Student: I have two sequences in front of me, and I want to learn what makes one bind the other better. The target is a glutaredoxin domain-containing protein from an unclassified Candidatus Peregrinibacteria: MSIDLYTTPTCGYCKQLKAVLQEKKIAYVAHDVTTSEKDFNVMQEATNGGTSVPVTVIDKGTPKQQVAVGFDDAMALLKLS
The binder is a nanobody, numbered straight along the chain rather than by an antibody scheme, and it starts as: QVQLVESGGGLVQAGGSLRLSCAASGSDSVIYTMGWYRQAPGKQRELVAAIKLFGSPDYADSVKGRFTLSRDNAKNTVYLQMNSLKPEDTAVYYCNVLPRREYWGQGTQVTVSS

The predicted pose of the binder on its target:
Amino acid sequence: MSIDLYTTPTCGYCKQLKAVLQEKKIAYVAHDVTTSEKDFNVMQEATNGGTSVPVTVIDKGTPKQQVAVGFDDAMALLKLS
Amino acid sequence: QVQLVESGGGLVQAGGSLRLSCAASGSDSVIYTMGWYRQAPGKQRELVAAIKLFGSPDYADSVKGRFTLSRDNAKNTVYLQMNSLKPEDTAVYYCNVLPRREYWGQGTQVTVSS
């Protein structure tokens, strides 16, 4: 299982989600979409043009890929709520 | 909710310079476009300059070559360097963001004396 987060530095819910994953010792990769147009475009494609952060992508690039938009949906998708 | 804080306005002699800044905070969204508008008394609000997250700035014809817009993406902050100021540049300058057009800053007064 892979976890990819698409975030910005000023996003409070992004910081909260990272803190939860770190406390639970769940591995993830964070992508700052403000410094990478490629990562911004990946986020856009996964969310059909959404701009809300955080975006959580599970099993990126596989047929089992799942996407959550926002903190609450990420917590539910990861079964941490 | 996005909060916009403008600063840097003031009174300056013609030919002088000012640097405006606008910081956006409280956003749970990627702010794609940031820009400056201005409104002089009795006139409509007009676009001065705008910049996209990964693009070059766009300028109104009346300010090209004199104003420079830059953006610090990590801070959600834009800076408007205004050089060679003219009395015609006197206005309240407003920051705005997209896609949230309804969010305006309080404005900062720029007054250019002859």
Where does it sit?

Tutor: On a patch of the target built from helix residues Y13, E37, F40 and M43 and from loop residues T8 to T10, V33, T34, S36 and T51 to V53. In the first loop of the binder (CDR1), V30 and Y32 both lie against the target's F40, while the backbones of D28 and V30 hydrogen-bond to the backbones of V53 and T51. In CDR2, L53 rests on T34, and F54 covers T34, T35, S36, E37 and F40. Two framework residues help: N73 with T34, N76 with T10. Both the structures and the binding effects we discuss are model predictions, not experimental findings.

Student: First variant: V30E/F54H. V30 touches F40 and pairs with T51 through its backbone, and F54 spans T34 to F40. Say what V30E/F54H does to the interaction with the target.

Tutor: It is predicted to loosen it, plainly though not drastically. The model no longer settles on a reliable arrangement, so there are no new contacts to read. Glutamate puts a charge where a greasy side chain met F40, which probably hurts, but with two swaps together I can't divide the blame. The parent stays.

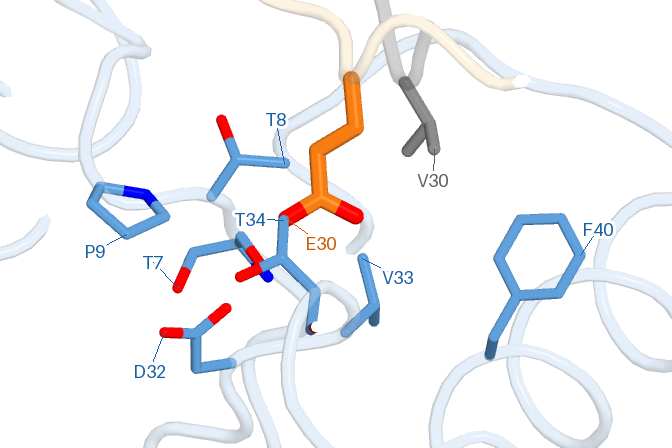
Close-up of V30E laid onto the earlier design's pose, with the old side chain gray, the new one orange, and target residues including V33, T34 and F40 in blue. Only one of the repeated predictions is pictured each time, with dashes for its possible hydrogen bonds; some don't hold up in repeat predictions, and the text doesn't count them.

Student: Now F54R alone. The phenylalanine covers T34, T35, S36, E37 and F40, and arginine would bring a positive charge near E37. Is binding gained or reduced?

Tutor: Reduced, by a large margin in the predictions. Again no trustworthy arrangement emerges. Opposite charges attract, but any pull from E37 evidently doesn't make up for losing the aromatic ring. The parent is unchanged.

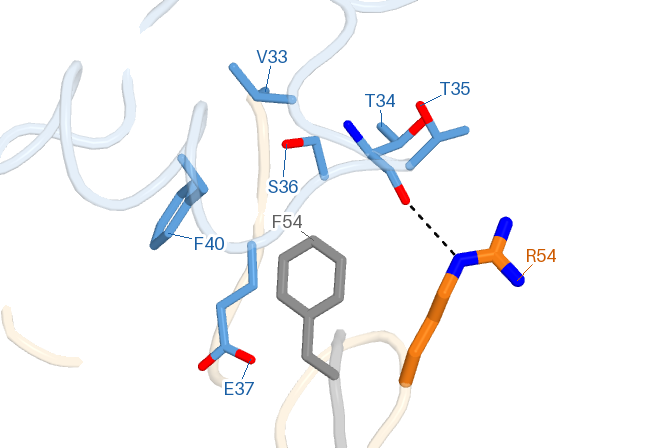
Close-up of F54R with target residues T34, T35, S36, E37 and F40.

Student: Then keep the position greasy: F54L, still facing T34 through E37 and F40. Tell me whether it affects how the binder binds the target.

Tutor: It seems to: predicted binding weakens greatly, and the model can't place the binder with confidence. Leucine is hydrophobic but smaller than phenylalanine and has no ring, so greasiness alone is probably not enough. We keep the parent.

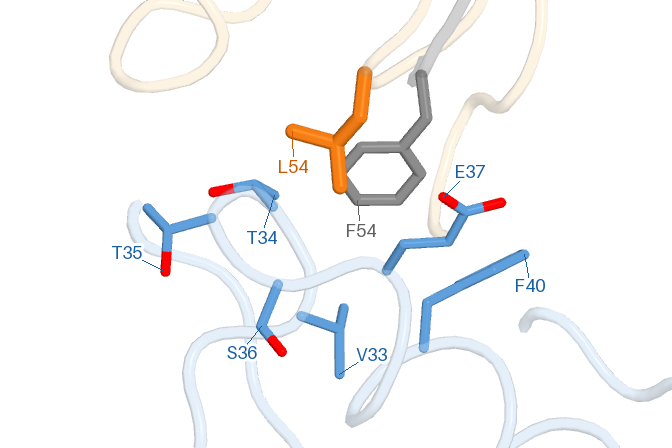
Close-up of F54L with target residues T34, T35, S36, E37 and F40.

Student: What would you expect if F54Q were applied to the binder and then tested against the target? It replaces the same ring over T34, T35, S36, E37 and F40 with an uncharged polar chain.

Tutor: Expect much weaker binding, going by the model. No dependable contacts survive to be described. Glutamine has neither the ring nor the greasy surface, and that likely costs it against F40. The parent still has F54.

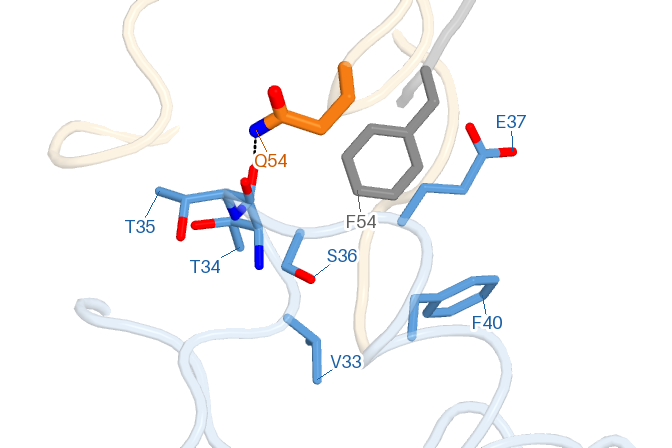
Close-up of F54Q with target residues T34, T35, S36, E37 and F40.

Student: Over to CDR1, with Y32I. The tyrosine lies against F40 and nothing else. Real talk, is it bad news for binding?

Tutor: No, good news: predicted binding rises clearly. I32 keeps F40 and adds T51, and neighbouring V30 now reaches T51 as well. A compact, wholly nonpolar side chain probably suits this spot better than a ring carrying a hydroxyl. Y32I becomes the new parent.

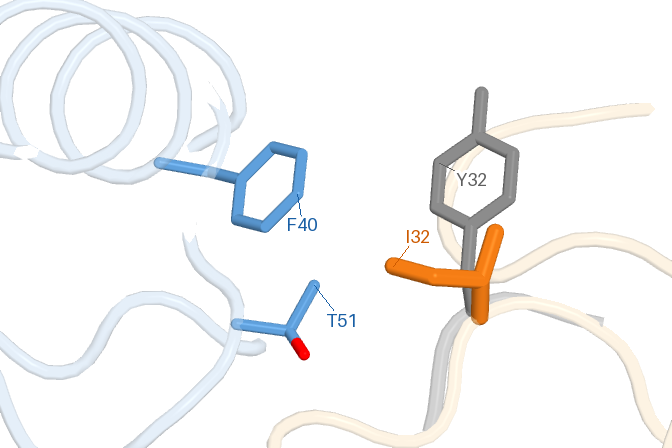
Close-up of Y32I with target residues F40 and T51.

Student: On that parent, S29A. The serine only grazes T51, S52 and V53. Say what the swap does to the interaction.

Tutor: Nothing notable; the interaction is predicted to hold. Alanine grazes the same three residues. The serine hydroxyl makes no lasting bond to the target, so removing it probably costs little. With no gain, the parent keeps S29.

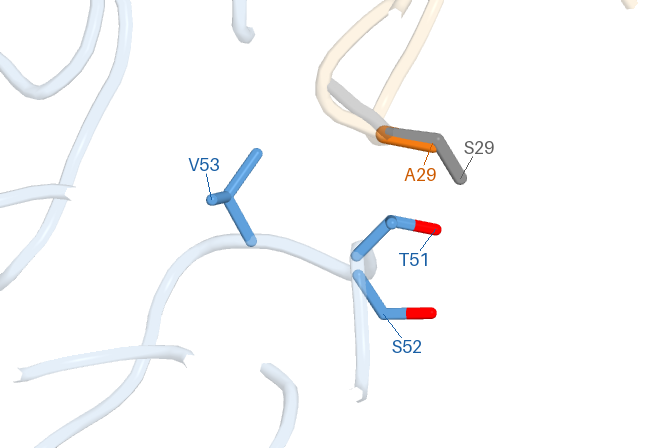
Close-up of S29A with target residues T51, S52 and V53.

Student: Back to the new isoleucine, which touches F40 and T51. Is binding gained or reduced with I32A?

Tutor: Reduced, according to the model. A32 still meets T51 but no longer F40, and elsewhere N76 drops its hydrogen bond to T10. Alanine is probably too small to fill the space isoleucine occupies. I32 stays in the parent.

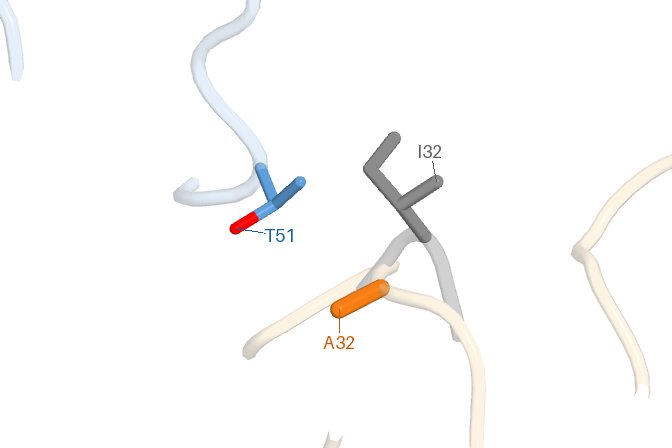
Close-up of I32A, with the old binder laid onto the new pose, showing target residue T51.

Student: Next, D28E: the same charge on a longer side chain. D28 pairs backbone to backbone with V53. Tell me whether the swap affects how the binder binds the target.

Tutor: It doesn't appear to; the prediction is about level. E28 keeps the V53 pairing, and its side chain adds hydrogen bonds to the backbones of G12 and Y13 and lies against Y13. Those extra contacts don't translate into a better prediction, and the contacts don't say why. The parent keeps D28.

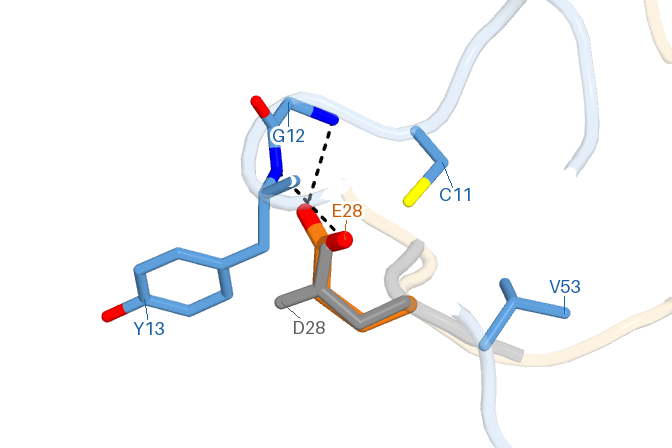
Close-up of D28E with target residues C11, G12, Y13 and V53.

Student: In CDR2, L53 now has only light contact with V33, T34 and F40. What would you expect if L53S were applied to the binder and then tested against the target?

Tutor: Expect far weaker binding, the model says. S53 gains a hydrogen bond from its side chain to the backbone of T34, yet next door F54 gives up T34 and F40 for T35, and I32 lets go of T51. The likely lesson is that one new polar bond doesn't repay a disturbed greasy contact. L53 remains.

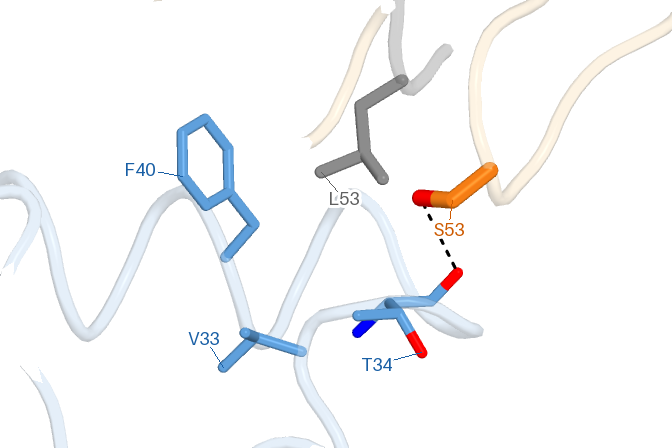
Close-up of L53S with target residues V33, T34 and F40.

Student: A double swap, S27N/F54H. S27 brushes T10 and C11, while F54 in this parent covers T34, S36, E37 and F40. Real talk, bad news for binding?

Tutor: Yes, predicted binding suffers. N27 pairs through its backbone with G12's backbone, and H54 bonds from its side chain to the backbone of V33 while holding T34, E37 and F40. So contacts are gained and binding still drops. Histidine is aromatic but smaller and more polar than phenylalanine, which may matter, though the pairing keeps us from pinning it on either swap. The parent stands.

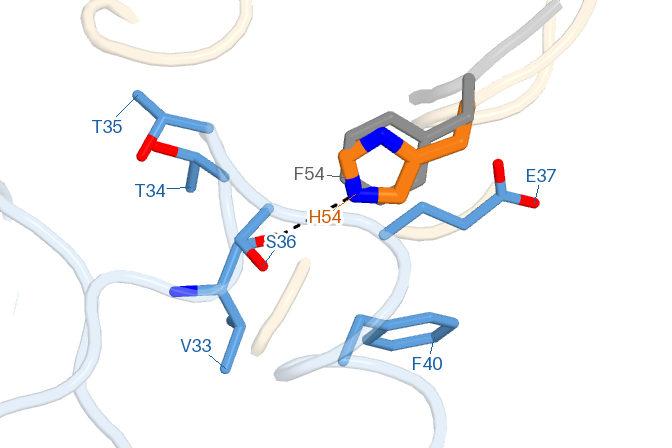
Close-up of F54H with target residues V33, T34, S36, E37 and F40.

Student: Say what F54V does to the interaction, given that F54 holds T34, S36, E37 and F40.

Tutor: It loosens the interaction severely, by prediction, and leaves no arrangement the model trusts. Valine is nonpolar but much smaller than phenylalanine, so it probably can't cover the same surface. F54 stays.

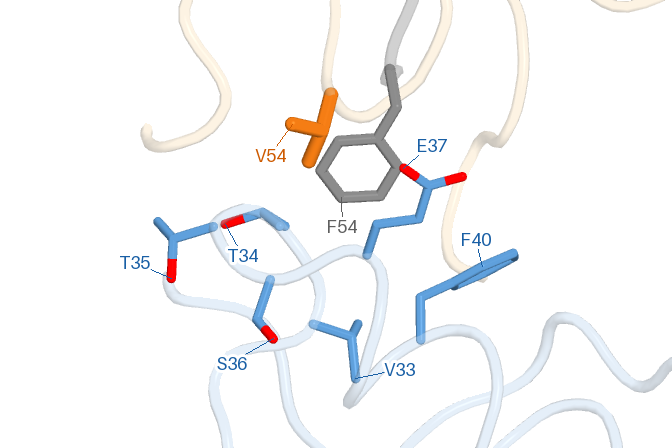
Close-up of F54V with target residues T34, S36, E37 and F40.

Student: Another pair: L53I/L98E. L53 lightly touches V33, T34 and F40; L98, in CDR3, has no lasting contact with the target. Is binding gained or reduced?

Tutor: Gained, in the model's view, and clearly. I53 still brushes V33 and T34 but not F40, and E98 makes no steady contact either. Nearby, S29 now rests on T51 while V30 lets go of it. These contacts don't explain the gain, and we can't tell which swap brings it. Both carry forward into the new parent.

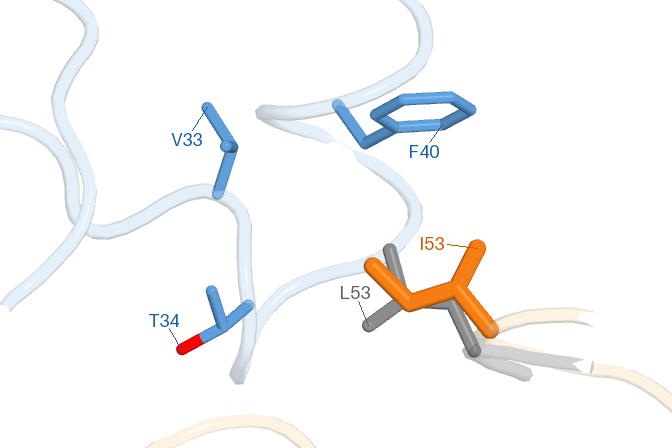
Close-up of L53I with target residues V33, T34 and F40.

Student: Also in CDR3, P99 just grazes T51. Tell me whether P99Q affects how the binder binds the target.

Tutor: It seems to: binding is predicted to weaken. Q99 has no steady contact. R100 picks up a hydrogen bond to S52, but S29 loses T51 and V30 loses M43. Proline is more rigid than glutamine, so the swap may loosen the loop, though that is only an inference. P99 is kept.

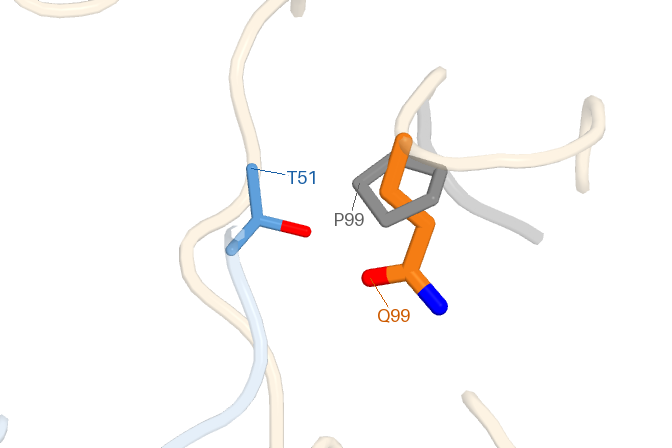
Close-up of P99Q with target residue T51.

Student: What would you expect if S27N/P99F were applied to the binder and then tested against the target? In this parent S27 has no steady contact, and P99 grazes T51.

Tutor: Expect weaker binding, the predictions suggest. N27 lightly meets T10 and C11, and F99 grazes T51 just as proline does, while S29 loses its hold on T51. A bigger, aromatic side chain at 99 brings no extra contact, but the two swaps can't be separated. The parent is unchanged.

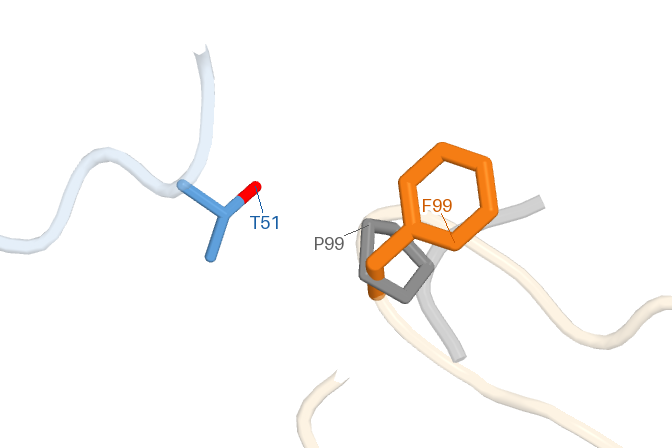
Close-up of P99F with target residue T51.

Student: V30A/F54R, then. V30 lies against F40 and M43 and pairs with T51 through its backbone; F54 covers T34, S36, E37 and F40. Real talk, is that bad news?

Tutor: Yes, predicted binding suffers badly, and the model finds no reliable placement. F54R alone did the same on the original parent, so arginine is a likely culprit, but what V30A adds is hidden. Neither swap is kept.

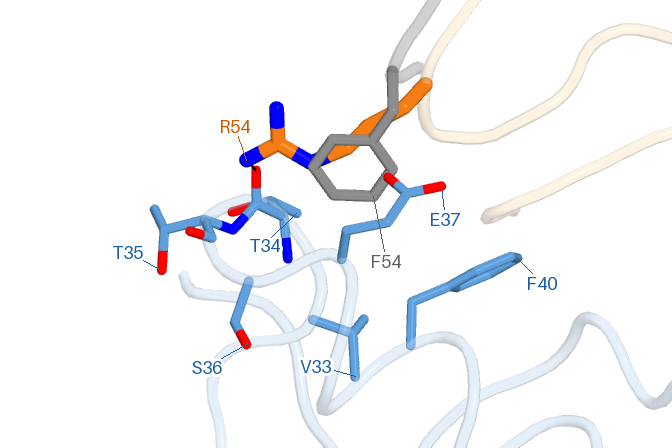
Close-up of F54R with target residues T34, S36, E37 and F40.

Student: Methionine is long, flexible and greasy. Say what F54M does, with F54 still on T34, S36, E37 and F40.

Tutor: It greatly loosens the predicted interaction. M54 holds S36 and E37 but loses T34 and F40, even as V30 gains T51. Methionine has reach but no ring, and the ring is probably what this spot needs. F54 stays in the parent.

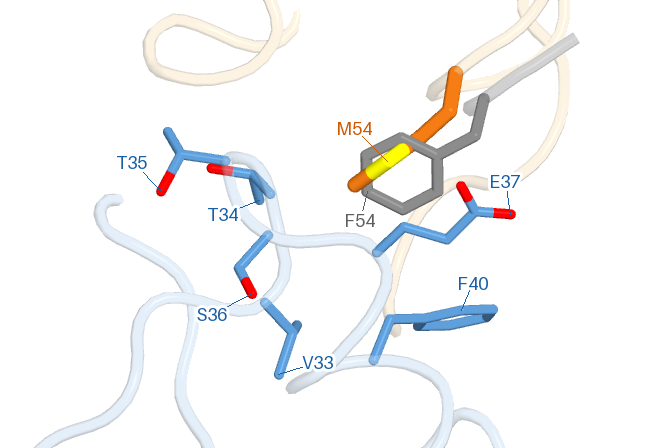
Close-up of F54M with target residues T34, S36, E37 and F40.

Student: V30T alone: nearly the same size as valine, but with a hydroxyl. V30 touches F40 and M43 and pairs with T51. Is binding gained or reduced?

Tutor: Reduced, and heavily, by prediction. T30 keeps F40 and the backbone pairing, touches T51, and even adds a side-chain hydrogen bond to T51's backbone; only M43 is lost. The contact list hardly accounts for so large a drop. Since size barely changes, the added polarity is the likeliest cause. V30 remains.

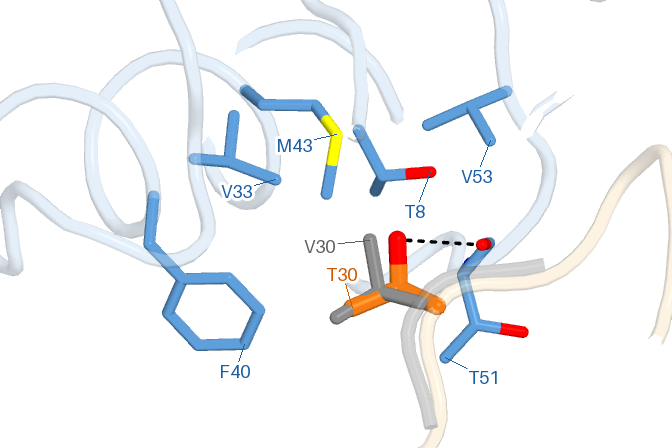
Close-up of V30T with target residues F40, M43 and T51.

Student: F54V again, but now on the parent carrying I53 and E98. F54 has its usual partners, T34, S36, E37 and F40. Tell me whether it affects how the binder binds the target.

Tutor: It seems to: predicted binding weakens greatly, again without a dependable arrangement. The new background doesn't rescue valine, which is presumably still too small. The parent stays as it is.

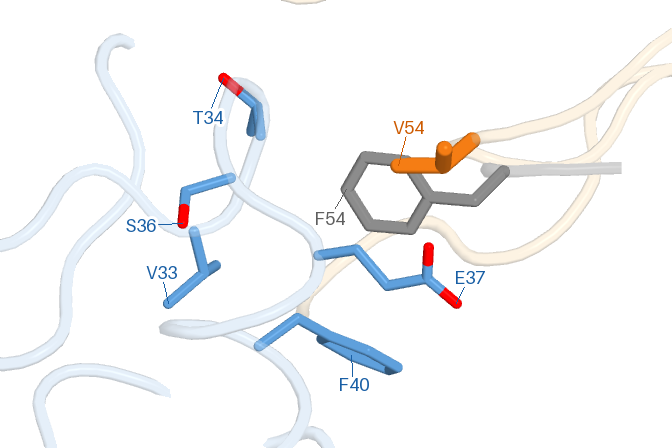
Close-up of F54V with target residues T34, S36, E37 and F40.

Student: So which design stands at the end?

Tutor: The parent with Y32I/L53I/L98E, predicted to bind far better than the start. The model is only moderately confident of its interface. Its sequence is: QVQLVESGGGLVQAGGSLRLSCAASGSDSVIITMGWYRQAPGKQRELVAAIKIFGSPDYADSVKGRFTLSRDNAKNTVYLQMNSLKPEDTAVYYCNVEPRREYWGQGTQVTVSS

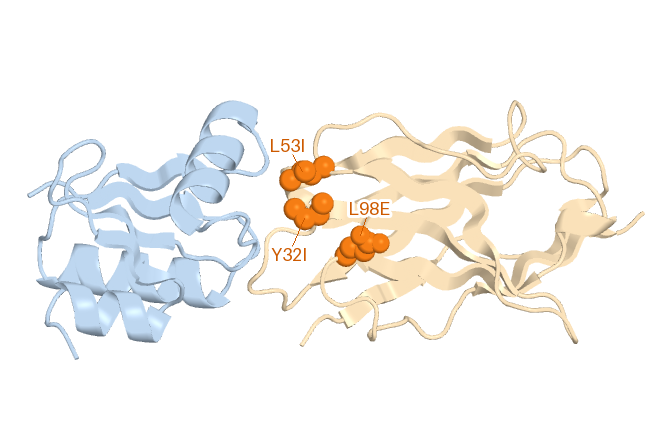
The whole final complex, with the target pale blue, the binder pale orange, and the side chains that differ from the start as orange spheres.

Student: What does this target want from a binder, then?

Tutor: Above all, the predictions favor a phenylalanine at 54, lying over T34, S36, E37 and F40. Leucine, valine, methionine, glutamine and arginine all fare much worse there alone, and histidine does worse in company with other swaps. Around F40, they favor a mid-sized nonpolar side chain at 32, where isoleucine beats both tyrosine and alanine, and valine at 30, where even threonine costs a great deal.

Student: And the supporting positions?

Tutor: Keep 53 greasy: serine is predicted to do great harm, while isoleucine is at least tolerated, its own share of the gain being unknown because it arrives with L98E. Keep P99, since glutamine alone weakens the prediction. Positions 28 and 29 are forgiving of the small changes tried, D28E and S29A, and their neighbourhood also holds the backbone pairing with T51 and V53. N73 and N76 are never swapped, but their bonds to T34 and T10 are present in the final design, so leaving them alone is sensible.

Student: What should I avoid?

Tutor: Putting polarity or charge into the greasy contact with F40, and trusting a new hydrogen bond to pay for it. L53S and V30T each gain one and are still predicted to bind far worse. Here the predictions favor a well-filled nonpolar contact first, with polar contacts around it.